Side-chain swaps in a nanobody modelled against a lipocalin-like protein

The target is a lipocalin-like domain-containing protein from Bacteroidota, possibly a single domain of it.

Target sequence: MTKNRIISFVILITGLFSCANNQAPKKQLIGKWTMTKVYDGEKDITNKMNPKNNRWIKFNRNGSFESDGDPHGYNDGNWELDPEKLILFLDSKLEGDDSEWKIAFDGNTTIWTGIGTPRQERFKLIHKKIE

Starting nanobody: EVQLLESGGGLVQPGGSLRLSCAASGRKISEFYLAWFRQAPGKERELVSEITVEGSTNYADSVKGRFTISRDNSKNTLYLQMNSLKPEDTAVYYCNALRLTHFSVSEYWGQGTLVTVSS

Predicted complex (target, then binder):
């Protein structure tokens, strides 16, 4: 008689962990992030890619993003995250920007690694959450 | 989106020179890491030279001292000056542009121009 309650409790706990794990990366990414570092392989290129230390990106719950800062200016579009592979897809309103990033979380810091060719995979972006 | 169109390839004798051009349209080349790649028959495509958005240059060891990458932002054009050409430089040369932004690493290719170095 008590075994059925234990089975139901275990199923509930397993379901909660699975649900939280699958949704936690998306929830963690929602918010505003500032770019702190940019690497081309081992080379720190932050002074070129974020010369005024004012580049940011915001991920909204509704699946939209916006970004701004020098030198590239304002951009917006839609985002999706594969919660298991941690692949971020950005679909910019600017034509031709079907880009993917591999995301690693380290507290309030994310590491974005390029995907595709070896040249694309050489680039890393470091962001810190500010909201 | 950027479109890239190479020109200036052809047949040249060993020791000769060629200047390749890559005309860009759609976006300013100042937004890009720009590069020349080449692919010889039966070989993998290899990086020949790169010029960064800040103007720093890199060269494959096999072309250092003979090839010079440059750009003219006012003409929206990338160049490769190739001097002291050798038969081993025979390949299709490709213009490449890589745009690194906050959300994207986008890479664009031209269709290539053939360089043949032969007697």
């Amino acid at each position: 008689m008590t075994k059925n309650r234990i089975i139901s409790f275990v199923i509930l706990i397993t379901g909660l962990f699975s649900c939280a794990n699958n949704q936690a990366p998306k929830k963690q990414l929602i918010g505003k992030w500032t770019m702190t570092k940019v690497y081309d392989g081992e080379k720190d290129i932050t002074n070129k890619m974020n010369p005024k230390n004012n580049r940011w990106i915001k991920f909204n719950r509704n699946g939209s993003f916006e970004s701004d800062g020098d030198p590239h200016g304002y951009n917006d579009g839609n985002w999706e995250l594969d919660p298991e592979k941690l692949i971020l897809f950005l679909d910019s309103k600017l034509e031709g920007d079907d880009s993917e990033w591999k995301i690693a979380f380290d507290g309030n810091t994310t590491i974005w690694t390029g995907i595709g060719t070896p040249r694309q995979e050489r680039f890393k972006l470091i962001h810190k959450k500010i909201e | 989106e950027v479109q890239l169109l190479e020109s200036g390839g052809g047949l040249v004798q060993p020791g000769g020179s060629l200047r390749l051009s890559c005309a860009a349209s759609g976006r300013k080349i100042s937004e890009f890491y720009l590069a020349w790649f080449r692919q010889a028959p039966g070989k993998e495509r290899e990086l020949v030279s790169e010029i960064t958005v800040e103007g720093s240059t890199n060269y494959a060891d096999s072309v250092k001292g003979r090839f010079t990458i440059s750009r003219d932002n006012s003409k929206n054009t990338l160049y490769l000056q190739m001097n002291s050409l050798k038969p081993e430089d025979t390949a299709v040369y490709y213009c490449n542009a890589l745009r690194l932004t906050h959300f994207s690493v986008s890479e664009y290719w031209g269709q290539g121009t053939l360089v043949t170095v032969s007697s």

The site combines aromatic and aliphatic target residues, including Met49, Ile57, Trp101 and Phe123, with charged ones such as Asp40, Asp97, Arg119 and Arg122. Both chains are numbered sequentially, without an antibody scheme. Every structure here, and every gain, loss or lack of change, is computed rather than measured. Each mutant is compared with the working design, the best so far, and every swap is in the binder.

With tyrosine 33 to lysine and serine 106 to tyrosine, the modelled interface is far less stable. In CDR1, Tyr33 originally rests against target Phe123, while Ser106 in CDR3 only grazes target Gln120. The mutant cannot be placed reliably, so neither swap can be singled out, and the starting design stays.

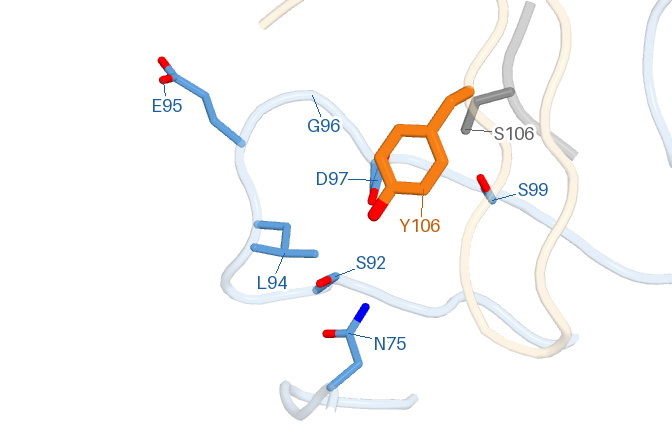
Serine 106 to tyrosine, overlaid on the earlier pose near target Gly96 and Asp97, with the old side chain gray, the new orange and target residues blue. These views use one predicted model apiece and draw its polar contacts as dashes; the discussion ignores those that don't recur across predictions.

For leucine 98 to tyrosine with arginine 99 to valine, both in CDR3, the prediction is impaired binding. Leu98 lies against target Arg119 and Phe123, and Arg99 forms a salt bridge with target Asp97. Valine cannot make that bridge and tyrosine may be too bulky, but the mutant's pose is uncertain.

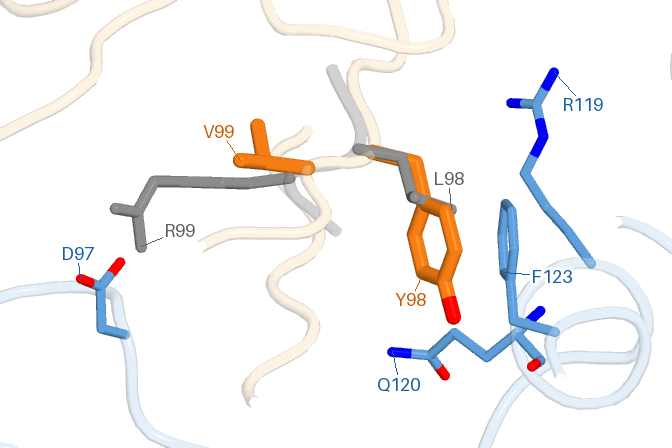
Leucine 98 to tyrosine and arginine 99 to valine, with target Asp97, Arg119 and Phe123.

Changing serine 104 to alanine in CDR3 reduces predicted binding. The serine only brushes target Asp97, Ser99 and Trp101, and no dependable pose emerges without its hydroxyl. Such light contacts do not explain the loss.

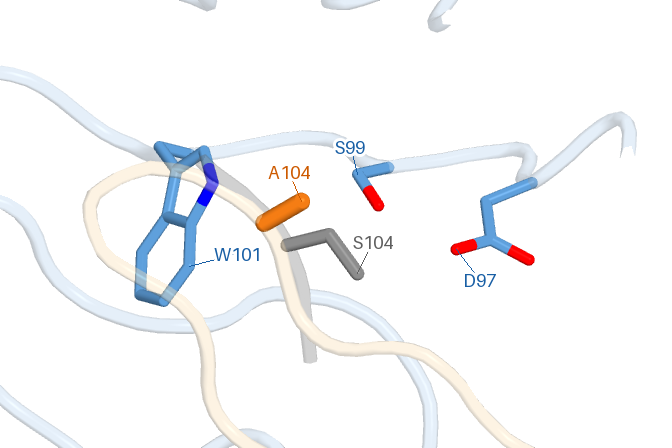
Serine 104 to alanine, with target Asp97, Ser99 and Trp101.

The leucine 98 to isoleucine mutant brings a loss of predicted affinity, again without a trustworthy pose. Isoleucine is just as hydrophobic but branches nearer the backbone, which suggests that shape matters beside target Arg119 and Phe123.

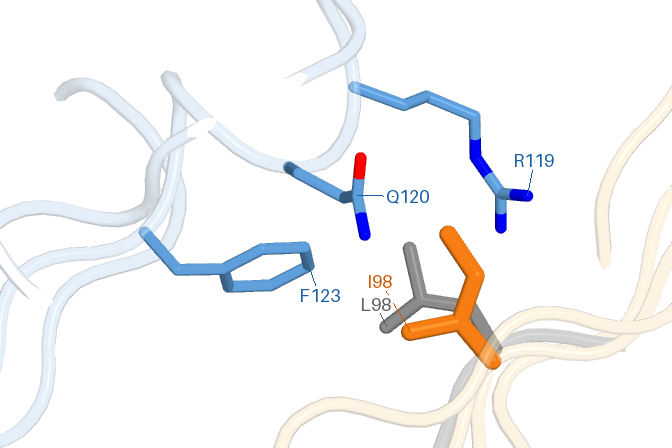
Leucine 98 to isoleucine, overlaid on the earlier pose beside target Arg119, Gln120 and Phe123.

Swapping phenylalanine 103 to histidine and valine 105 to leucine, both in CDR3, yields a binder expected to grip more firmly. Phe103 touches target Phe65, Asn75 and Asp97, whereas His103 meets Ile57 and makes backbone hydrogen bonds with Ser99 and Trp101. Leu105 retains the valine's packing on target Trp101 and Gln120, loses a backbone hydrogen bond and reaches Phe123. The loop seems better seated, and this becomes the working design.

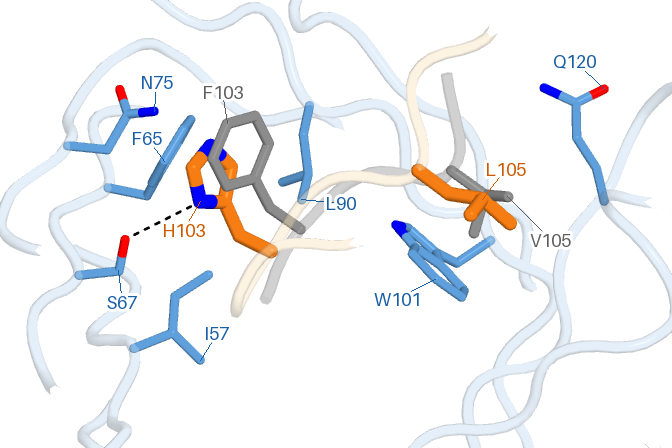
Phenylalanine 103 to histidine and valine 105 to leucine, with target Ile57, Phe65, Trp101 and Gln120.

On changing leucine 105 to phenylalanine and serine 106 to aspartate, computed binding stays roughly level. The ring keeps the leucine's partners and adds target Gly114, but Asp106 forfeits the serine's hydrogen bond to the backbone of target Gly96, and binder Arg99 loses its salt bridge. These effects may cancel, and neither swap is kept.

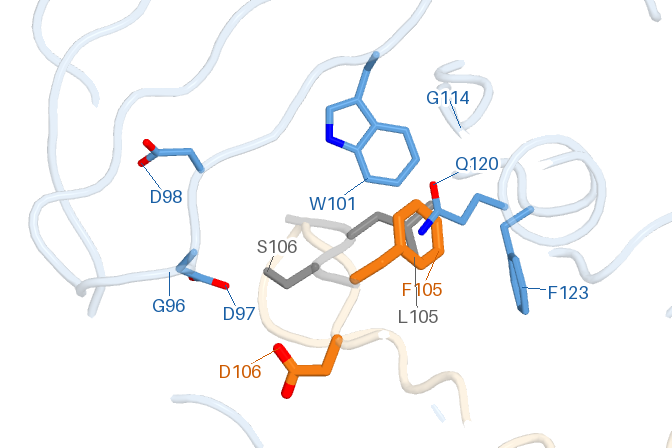
Leucine 105 to phenylalanine and serine 106 to aspartate, with target Gly96, Trp101, Gly114 and Phe123.

After threonine 101 to arginine and histidine 103 to glutamine, both in CDR3, the predicted interface is more stable. Arg101 stays against target His72 and trades a backbone hydrogen bond with Arg55 for a salt bridge with Asp97. Gln103 preserves the histidine's contacts, adds packing that includes target Trp112 and Leu125, and hydrogen-bonds to Ser67 and His127. A flexible amide plausibly suits this partly polar pocket. Both swaps enter the working design.

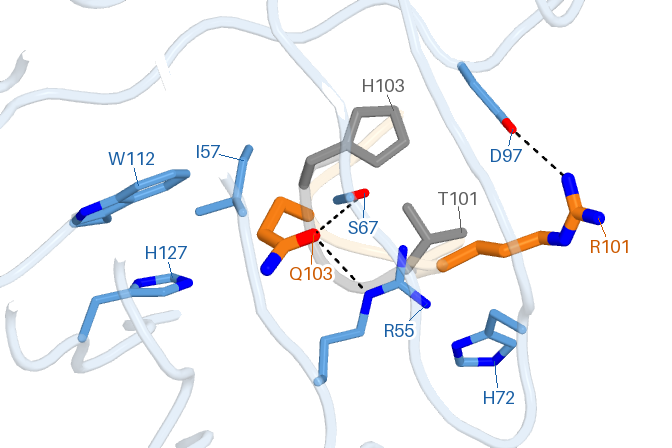
Threonine 101 to arginine and histidine 103 to glutamine, with target Ser67, His72, Asp97, Trp112 and His127.

The forecast for glutamate 54 to valine, glutamine 103 to leucine and glutamate 107 to arginine is poorer binding. Position 54 in CDR2 skims the target either way. The pose shifts, and of the glutamine's network Leu103 retains only a backbone bond to target Ser99. In CDR3, Arg107 loses the glutamate's hydrogen bond to target Thr117 and brings positive charge to a region already holding target Arg119. Either could explain the decline, and the mutant is dropped.

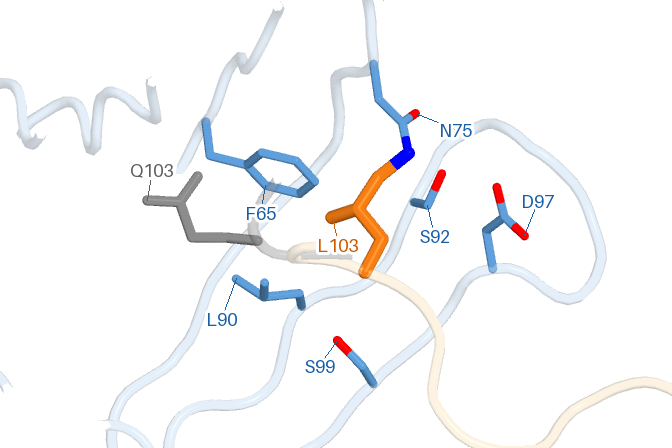
Glutamine 103 to leucine, with the old binder overlaid on the new pose near target Asn75, Leu90 and Ser99.

Combining arginine 99 to aspartate, arginine 101 to lysine and serine 106 to glycine does essentially nothing to predicted binding. Both salt bridges to target Asp97 disappear, as does the hydrogen bond to Gly96, while Lys101 still leans on target His72. These polar links appear dispensable here, though the working design stays unchanged.

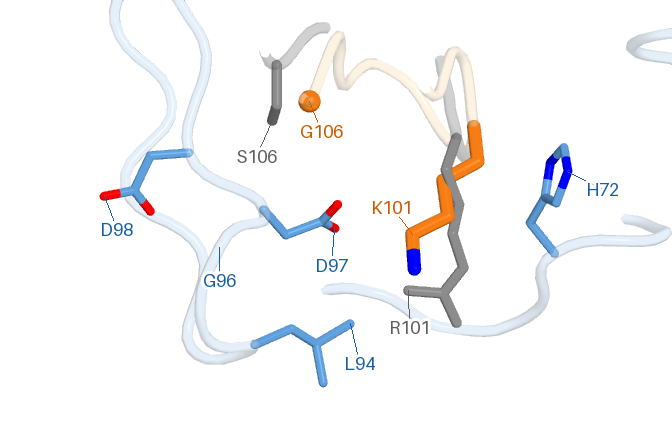
Arginine 101 to lysine and serine 106 to glycine, with target His72, Gly96 and Asp97.

The mutant carrying tyrosine 33 to asparagine, glutamate 54 to isoleucine and serine 104 to alanine gains predicted affinity. Tyr33 by now makes only glancing contacts, whereas Asn33 hydrogen-bonds to target Asp40 and has a backbone bond with Arg119. Ile54 replaces a scarcely engaged charge with hydrophobic packing on target Lys43 and Ile45. Ala104 still touches target Asp97 but loses a hydrogen bond. Unfavorable alone earlier, it may be tolerated in the altered loop or outweighed by its companions. All three join the working design.

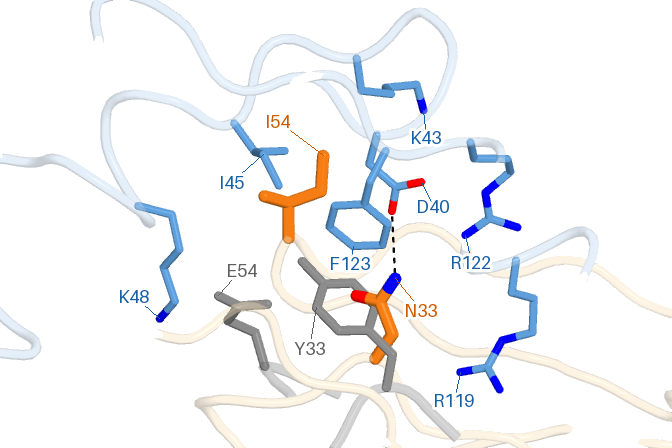
Tyrosine 33 to asparagine and glutamate 54 to isoleucine, with target Asp40, Lys43, Ile45 and Arg119.

Changing arginine 101 to serine yields a binder modelled to hold about as firmly. Contact with target His72 survives while the salt bridge to Asp97 goes, again suggesting that this charge adds little. Arginine is retained.

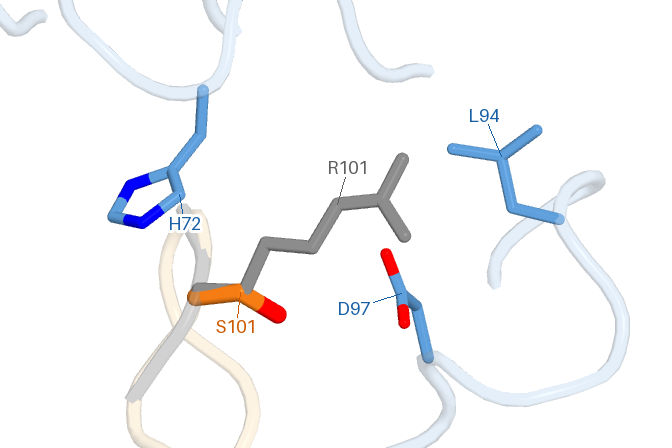
Arginine 101 to serine, with target His72, Leu94 and Asp97.

With asparagine 33 to valine and glutamine 103 to histidine, predicted binding falls sharply. Val33 touches target Phe123 but loses the bonds to Asp40 and Arg119. His103 keeps the glutamine's hydrogen bonds and most of its packing, exchanging target Leu125 for Leu90. The contacts point toward position 33, though neither swap is isolated, and both are discarded.

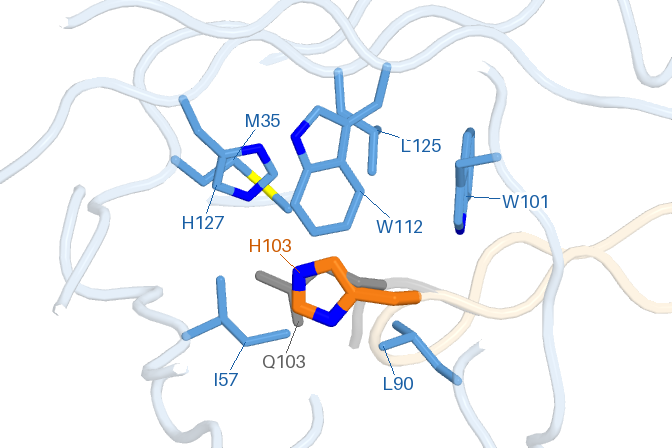
Glutamine 103 to histidine, with target Ile57, Leu90, Trp112, Leu125 and His127.

The computed interface after leucine 100 to tyrosine and leucine 105 to methionine is far less stable. In CDR3, Leu100 nestles among target Met49, Trp101, Phe123 and Leu125, whereas Tyr100 leaves both aromatic rings and meets His72. Met105 keeps the leucine's partners, so the larger, more polar tyrosine is the likelier cause. Both leucines stay.

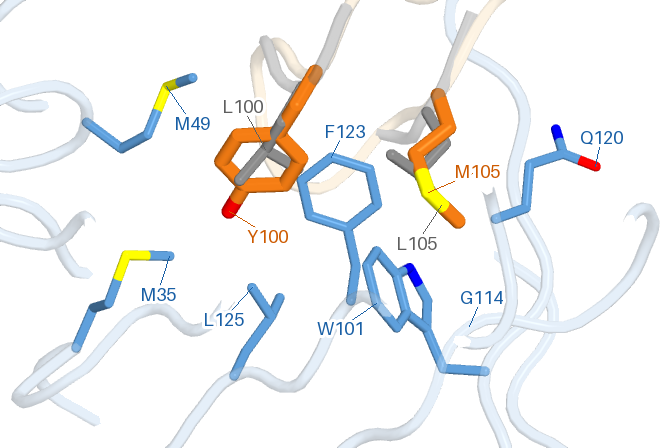
Leucine 100 to tyrosine and leucine 105 to methionine, with target Met49, Trp101, Phe123 and Leu125.

For asparagine 33 to tyrosine, leucine 34 to threonine and serine 56 to aspartate, predicted binding is largely unaltered. Tyr33 keeps the backbone bond with target Arg119 but not the bond to Asp40, and neighboring position 34 remains peripheral. In CDR2, Asp56 turns a faint contact with target Lys43 into a salt bridge, while binder Glu107 loses its bridge to Arg119. The exchange seems even, and none of the swaps is kept.

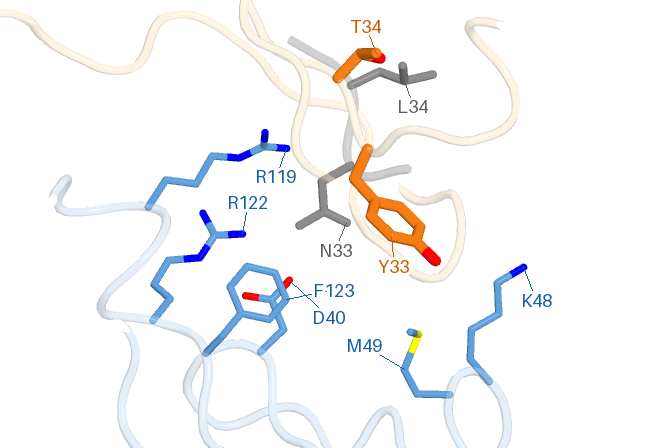
Asparagine 33 to tyrosine and leucine 34 to threonine, with target Asp40, Arg119 and Phe123.

Swapping arginine 99 to isoleucine improves predicted binding, and it is adopted. Neither side chain has a lasting target contact in this background, so the contacts offer no direct explanation. Nearby, binder His102 gains a backbone bond with target Arg55, and Gln103 gains a hydrogen bond to Asn75 and packing on Leu90, while some other packing is lost. The loop may simply settle differently.

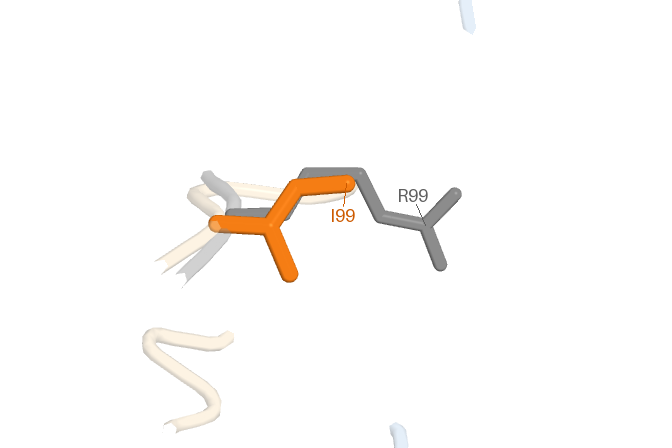
Arginine 99 to isoleucine, with no target residue close enough to be drawn.

This mutant is the best overall, with a confidently modelled interface and far better predicted binding than the start. It carries Asn33, Ile54, Ile99, Arg101, Gln103, Ala104 and Leu105.

Final nanobody: EVQLLESGGGLVQPGGSLRLSCAASGRKISEFNLAWFRQAPGKERELVSEITVIGSTNYADSVKGRFTISRDNSKNTLYLQMNSLKPEDTAVYYCNALILRHQALSEYWGQGTLVTVSS

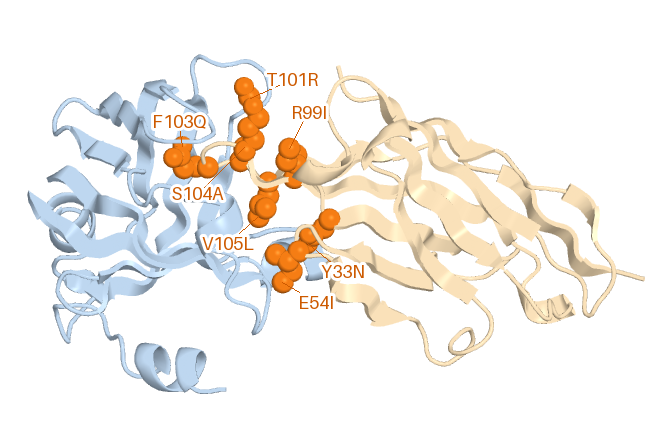
The final complex, with the target pale blue, the binder pale orange and side chains that differ from the start as orange spheres.

The predictions favor a binder whose CDR3 carries most of the interface. Leucines at 98, 100 and 105 cover the target surface around Trp101 and Phe123, and glutamine at 103 supplies both packing and hydrogen bonds near Ile57, Ser67 and Trp112. Target Arg119 is held by binder Phe37, Asn96 and the acidic Glu50 and Glu107. At the edge, the favored design has a hydrogen-bonding residue at 33 facing target Asp40 and a hydrophobic one at 54 against Ile45, while positive charge at 99 or 101 appears unnecessary. The models argue against isoleucine at 98 and, less certainly because these swaps came in combinations, against tyrosine at 98 or 100, lysine or valine at 33, leucine at 103 and arginine at 107.